User: The target is a response regulator receiver domain-containing protein from Alphaproteobacteria.

Target sequence: MIDSVNRRTLRVLVVEDEYLIALEMEALLEELGCEVIGPAPSVKKALALLDLERPGFAILDVNLGNERSTPVAQALVEMNVPYVVATGYEAKHLPETVLRDAPRLRKPLTIHQLRRVLADPERG

Starting minibinder: NVSDEAFEELIREIAGAYARAYRRFFEKVKRGEVSREEAERLLRRYREKGYRELAEFLERFIALMQ

In silico complex, binder last:
Amino acid sequence: MIDSVNRRTLRVLVVEDEYLIALEMEALLEELGCEVIGPAPSVKKALALLDLERPGFAILDVNLGNERSTPVAQALVEMNVPYVVATGYEAKHLPETVLRDAPRLRKPLTIHQLRRVLADPERG
Amino acid sequence: NVSDEAFEELIREIAGAYARAYRRFFEKVKRGEVSREEAERLLRRYREKGYRELAEFLERFIALMQ
């Protein structure tokens, strides 16, 4: 979808611990012409991937099992990587600034939502 | 154990990217990378999270696993 003949393919970090949902996100991003870093099912794995390469964009699930993705969001801010947070039915208020102030996508994600956020000029 | 024909019938009405995701899941099952027990664990989690369509897929898929 996103043709990068004269541009680099956008590499997107996906942080999602629910296996089949992660496969859905991967397939949707690939349909849009992106390459997926991960999917990372945990904060530890996501941070390890960030140590290896800098993504152009990231999509973070707010909750990763019994931990929150806050440390990953903090790292992305420090690296100047744009990101959005994906929320399910359970999260209405987010006390952490890096999660609360980020753009939100409501799960289940659609290709239309993803196309819109990936076309954002602030993405870089 | 789950035939290609049974699987394709299961996802016949599912749209593009979602169908590709489910096919990737099926390929992992065929390679032995996802056991019945793992699939049942996913089903329980998706029911708890309220992901009804994913849970319905998994329930029907697990029913095809003998």
């Amino acid at each position: 979808m996103i043709d990068s003949v004269n541009r680099r393919t956008l590499r997107v970090l996906v942080v999602e611990d629910e296996y089949l949902i992660a496969l859905e996100m991967e397939a949707l991003l690939e349909e849009l012409g992106c390459e997926v870093i991960g999917p990372a099912p945990s904060v530890k794995k996501a941070l390890a991937l960030l140590d290896l390469e800098r993504p152009g964009f990231a999509i973070l699930d707010v909750n990763l099992g019994n931990e929150r993705s806050t440390p990953v969001a903090q790292a992305l801010v420090e690296m100047n990587v744009p990101y959005v947070v994906a929320t399910g039915y359970e999260a209405k208020h987010l006390p952490e600034t890096v999660l609360r102030d980020a753009p939100r996508l409501r799960k289940p994600l659609t290709i239309h939502q993803l196309r819109r956020v990936l076309a954002d000029p602030e993405r870089g | 154990n789950v035939s290609d024909e049974a699987f394709e019938e299961l996802i016949r009405e599912i749209a593009g990217a979602y169908a590709r995701a489910y096919r990737r899941f099926f390929e992992k099952v065929k390679r032995g990378e996802v056991s019945r027990e793992e699939a049942e664990r996913l089903l329980r989690r998706y029911r708890e999270k309220g992901y009804r369509e994913l849970a319905e897929f998994l329930e029907r898929f697990i029913a095809l696993m003998q």

All structures and binding effects here are computational predictions, with no experimental measurement behind them.

In the first round, what does the binder substitution A21I do?

Model: It is predicted to be harmful. A21, in the binder's second helix, rests against target L23 and E24. With isoleucine there is no reliable pose, which suggests that a branched side chain is too bulky for this spot.

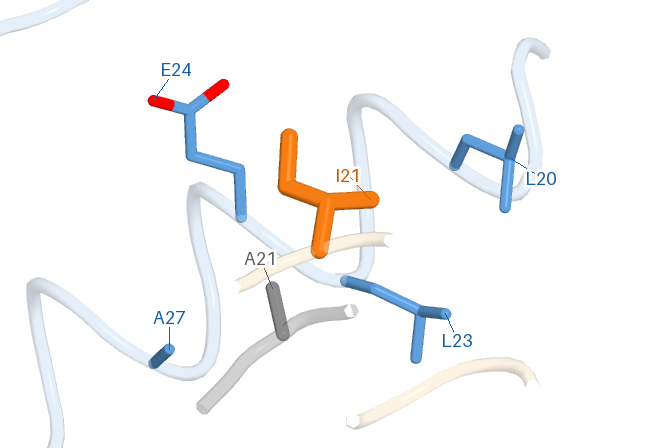
A21I beside target L20, L23, E24 and A27, with the old side chain gray, the new one orange and target residues blue. Only one of the repeated predictions is pictured each time, with dashes for its possible hydrogen bonds; a bond that most other predictions lack is treated as absent in the text.

User: What about A21D?

Model: The modelled interaction gets much weaker, and the binder's placement is uncertain. Aspartate probably crowds the space that alanine fills, while also bringing a negative charge up to target E24.

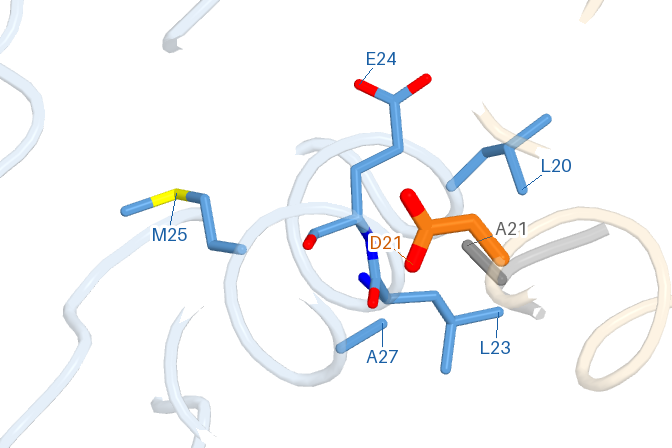
A21D laid onto the earlier pose, near target L20, L23 and E24.

User: How does Y46W fare, in the third helix?

Model: This is predicted to be harmful. Binder Y46 lies against target E18 and L20 and hydrogen bonds to the L20 backbone. Tryptophan yields no trustworthy pose, perhaps because its larger ring cannot reproduce the bond made by tyrosine's hydroxyl.

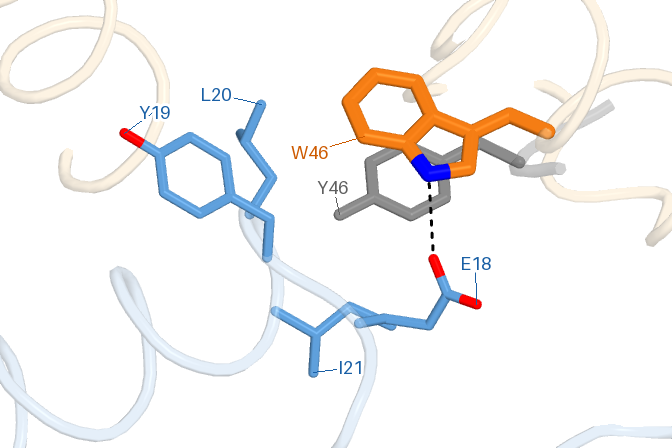
Y46W with target E18, Y19, L20 and I21.

User: And A21Y?

Model: The modelled interaction becomes far weaker. No convincing arrangement emerges, and the likely reason is that an aromatic ring cannot fit where alanine's methyl group meets target L23 and E24.

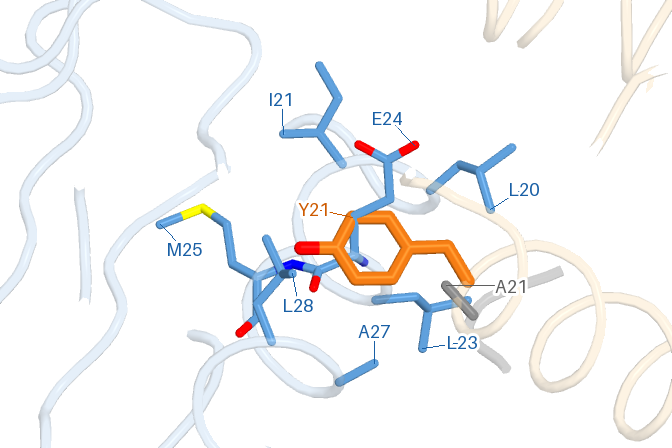
A21Y superimposed on the earlier pose, with target residues including L20, L23, E24 and A27.

User: What happens next door, with Y22D?

Model: It is predicted to be very harmful. Binder Y22 touches target L20 and hydrogen bonds to target E24, whereas the aspartate variant cannot be placed with confidence. Exchanging the ring for a short acid plausibly removes nonpolar cover and repels that glutamate.

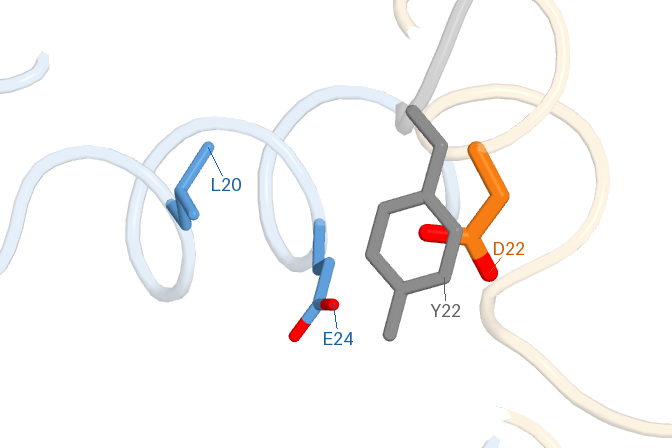
Y22D alongside target L20 and E24.

User: What does A21L do?

Model: The modelled interaction weakens sharply, again without a dependable pose. Leucine would suit target L23 chemically, but every replacement tried for binder A21 is larger than alanine and does worse. Lack of room is the simplest shared explanation.

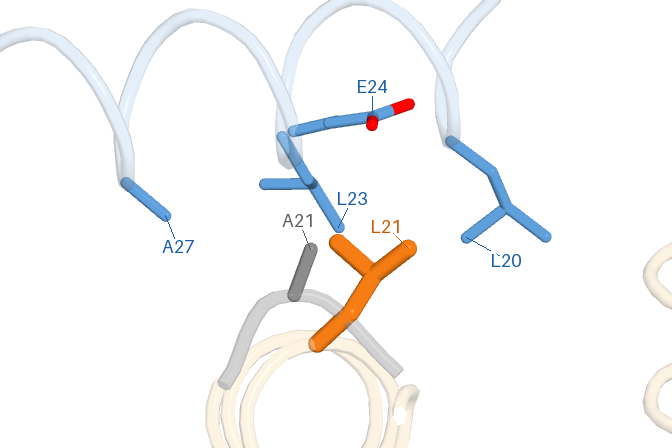
A21L near target L20, L23, E24 and A27.

User: How about Y46D?

Model: The prediction is that it is very harmful, and the pose is unresolved. Aspartate lacks tyrosine's reach toward the target's L20 backbone and would put an acid near target E18. Taken with the tryptophan result, this suggests a need for tyrosine's particular shape and hydroxyl.

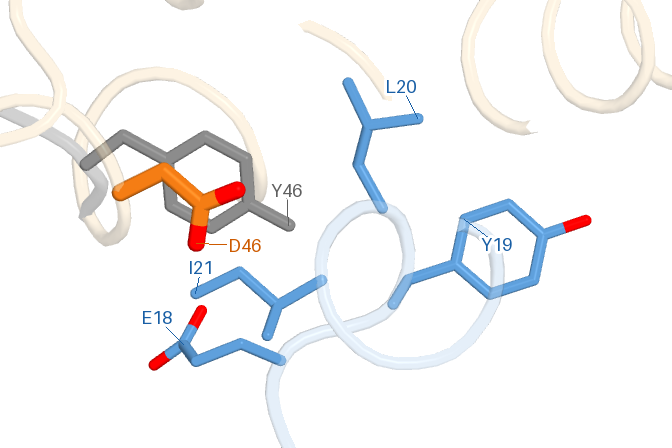
Y46D laid onto the earlier pose, beside target E18, Y19, L20 and I21.

User: What comes of K28A, in the second helix?

Model: This substitution is predicted to be helpful, and it joins the running best. Lysine leans on target Y19, which alanine only grazes. Elsewhere, binder R24 gains contact with target L23, and binder Y51 loses its hydrogen bond to target K107. The shorter side chain may let R24 settle closer, though the contacts do not clearly account for the gain.

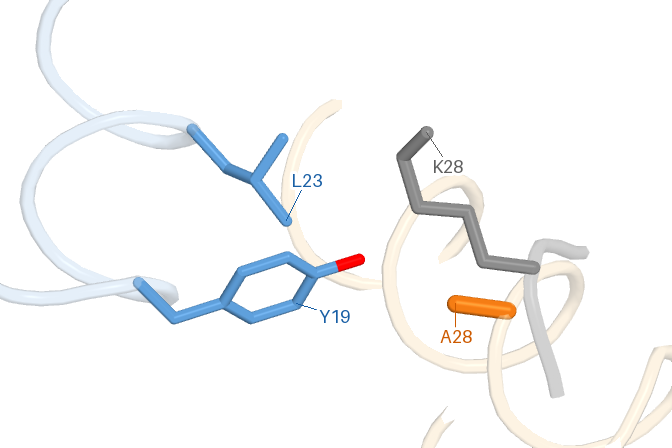
K28A with target Y19 and L23.

User: And R41A, in the third helix?

Model: The modelled interaction gets stronger, so the running best now carries K28A and R41A. Neither arginine nor alanine holds a lasting contact with the target here. Binder Y46 does gain a hydrogen bond to target E18, so the benefit may come indirectly from how this helix sits.

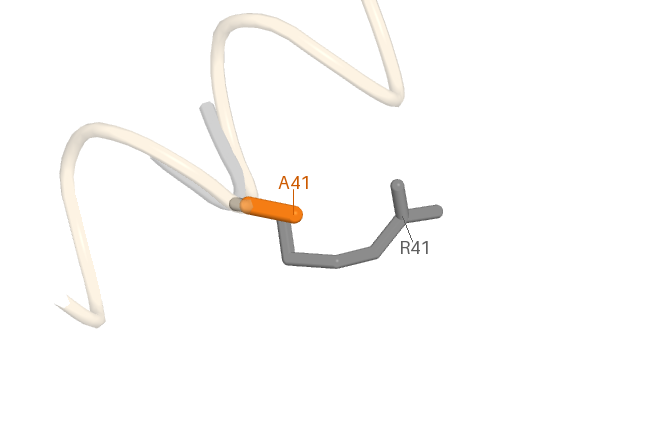
R41A, with no target residue near enough to draw.

User: What is the effect of A19P?

Model: It is predicted to be very helpful and is carried forward. Binder A19 has no stable target contact, and proline merely brushes target E24. The larger change is in the preceding binder loop: A17 leaves target A27 and L28 for P108, while Y18 leaves target L28 and settles against I21 and P108. Proline restricts the backbone and often suits the start of a helix, so it may hold this loop in a more favorable position.

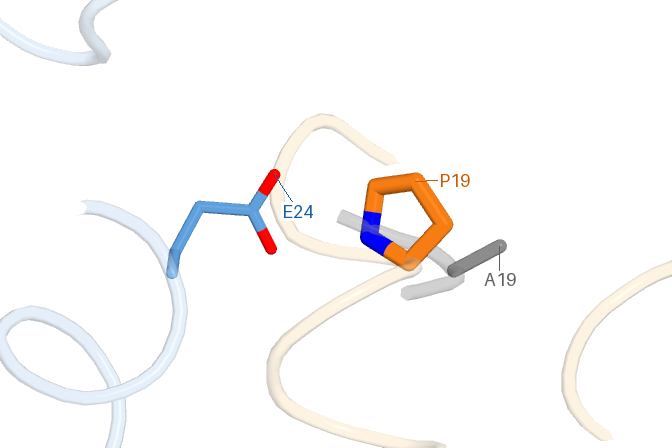
A19P near target E24, with the old binder laid onto the new pose.

User: What about E9R, in the first helix?

Model: The charge reversal is predicted to be harmless, but offers no gain and is not kept. Neither residue engages the target steadily. Binder R24 loses its contact with target L23, at no apparent cost.

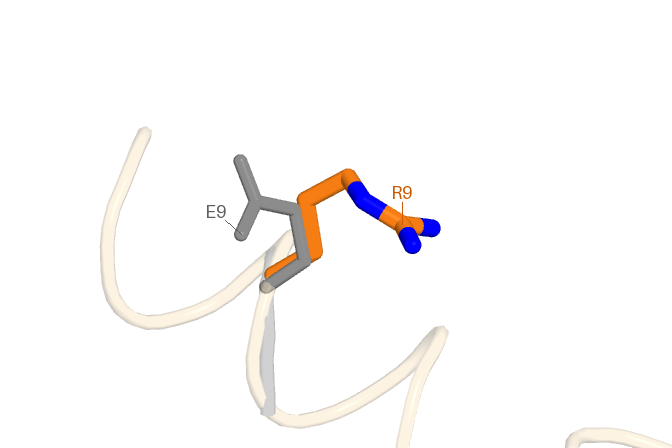
E9R, with no target residue close enough to show.

User: What if lysine returns, with A28K?

Model: The modelled interaction is about the same, and the running best keeps alanine. Where alanine skims target Y19, lysine now lies against target L23, and binder R24 gives up that contact. The two long side chains may stand in for each other. Alanine's earlier advantage seems to depend on the rest of the design.

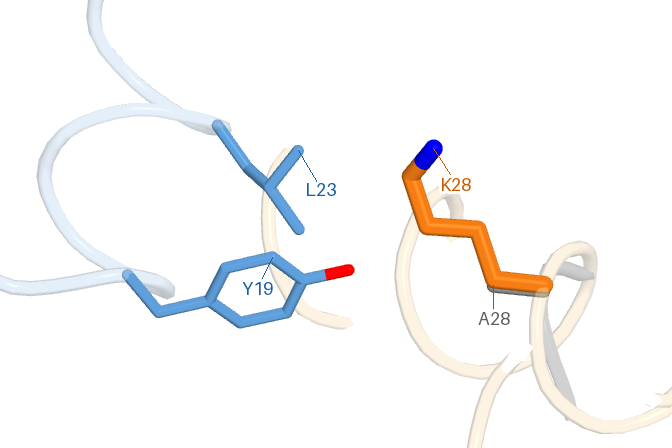
A28K beside target Y19 and L23.

User: How does F57M do, in the fourth helix?

Model: It makes the modelled interaction much weaker. Binder F57 has only a glancing contact with target L20 in the running best, and methionine has no steady one. Binder Y22 picks up contact with target L20, while binder R24 loses target L23. These shifts hardly explain so large a drop, so the ring may be supporting the binder's own core.

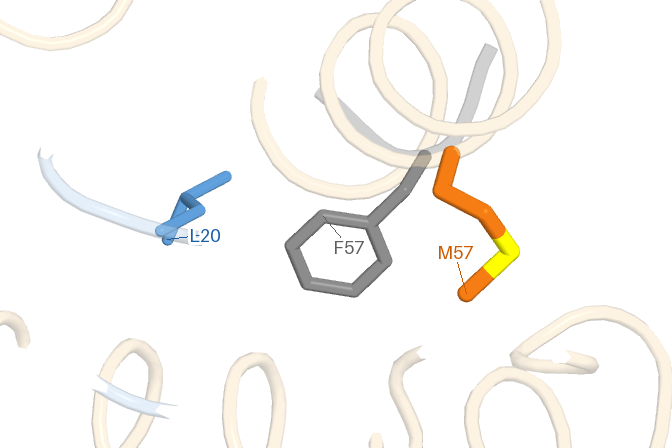
F57M with target L20.

User: And R52V, in the same helix?

Model: This is predicted to be harmless, leaving the running best as it is. Arginine and valine both lack persistent target contacts, which fits the position's tolerance of such different side chains.

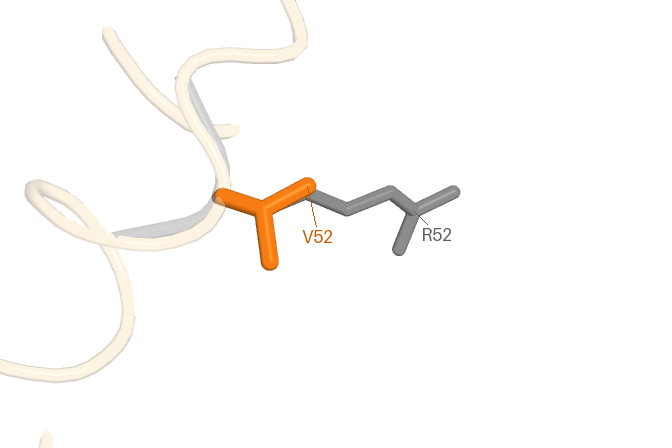
R52V, with no target residue within drawing range.

User: What happens with Y51W, in the loop before that helix?

Model: The modelled interaction gets weaker. Both rings rest on target E18 and I21, and the variant even adds contacts, from binder V34 to target Y19 and from binder R45 and K49 to target E18. The contacts leave the loss unexplained, and show that touching more of the target need not improve a prediction.

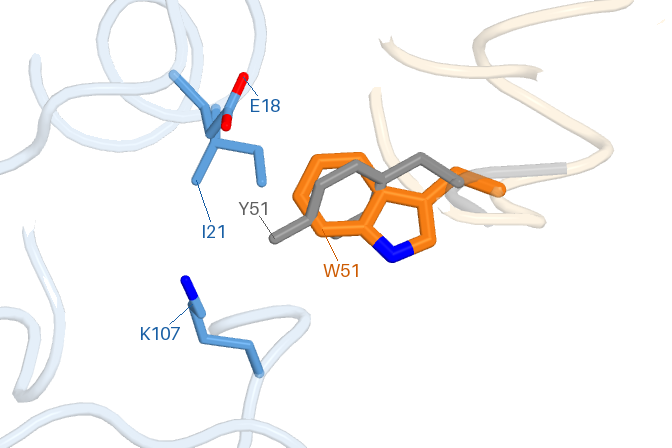
Y51W near target E18, I21 and K107.

User: What does F57S do?

Model: Serine here is predicted to be very harmful. The faint contact with target L20 disappears, and binder Y51 loses target I21, although binder Y22 and L42 now reach target L20. Since flexible methionine and small, polar serine both do badly, phenylalanine's rigid bulk probably keeps the neighboring interface residues in place.

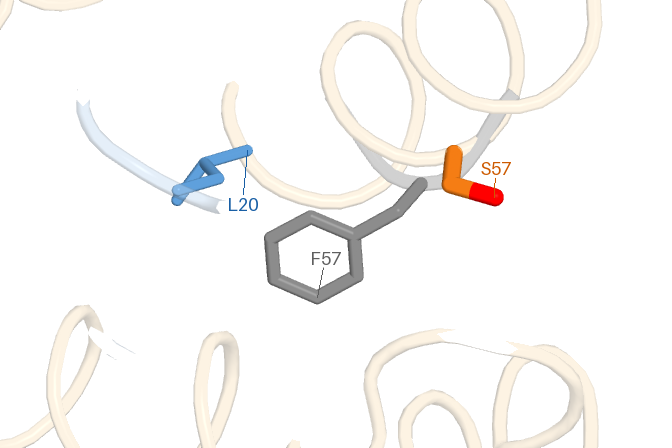
F57S beside target L20.

User: How about R45H, in the third helix?

Model: The modelled interaction barely changes, and arginine stays. Its salt bridges to target D17 and E18 give way to a hydrogen bond from histidine to E18. Binder Y46 also gains a hydrogen bond to that glutamate, while binder K49 loses its salt bridge there. Hydrogen bonding appears able to make up for charge pairing at this acidic loop.

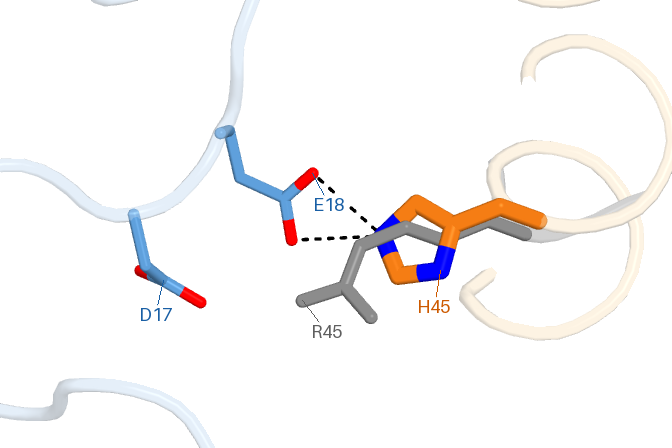
R45H with target D17 and E18.

User: And R24Q, in the second helix?

Model: It is predicted to be harmful and is not kept. Binder R24 stretches across target L23 and A27 and forms salt bridges with target E26 and E30. Glutamine is shorter and uncharged, and retains just a light touch on target L23. This patch seems to call for both length and positive charge.

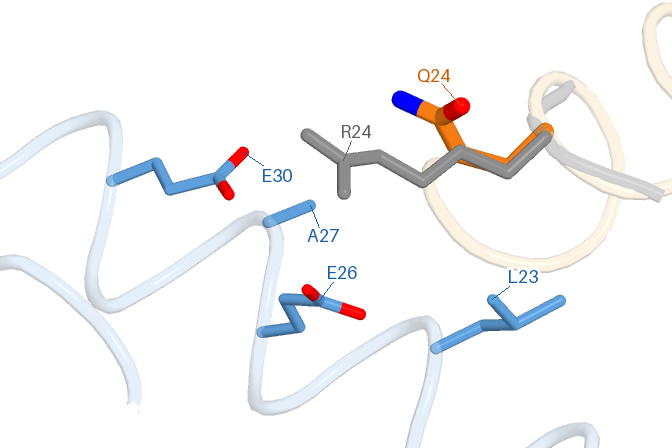
R24Q near target L23, E26, A27 and E30.

User: Which design is best overall, and what does this target want from a binder?

Model: The best design combines A19P, K28A and R41A. Its modelled interaction is much stronger than the starting design's, and its interface is confidently predicted.

Its sequence is: NVSDEAFEELIREIAGAYPRAYRRFFEAVKRGEVSREEAEALLRRYREKGYRELAEFLERFIALMQ

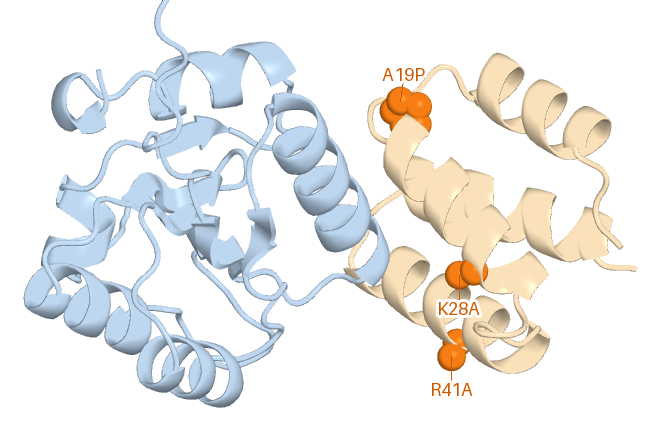
The whole final complex, with the target pale blue, the binder pale orange and the side chains changed from the start as orange spheres.

The predictions favor a close nonpolar fit around target Y19, L20, I21 and L23. Binder F25, L42, Y46, Y51, L54 and L58 provide aromatic and aliphatic cover, with Y46 also hydrogen bonding to the target backbone. Binder position 21 does best as a small alanine, tucked against target L20, L23 and E24.

Around that patch, the models pair the target's acids with positive side chains. Binder R24 meets target E26 and E30, and does better than glutamine. Binder R20, which is not varied, meets target E24 and E31. At target D17 and E18, binder R45 and K49 supply the charge, though histidine serves about equally at binder position 45.

The predictions also favor support from residues that make little or no direct contact: proline at binder position 19, which accompanies the move of binder A17 and Y18 onto target P108, alanine at 41, and phenylalanine at 57. In the binder, they argue against enlarging A21, putting aspartate in place of Y22 or Y46, swapping Y46 or Y51 for tryptophan, and giving up the ring of F57.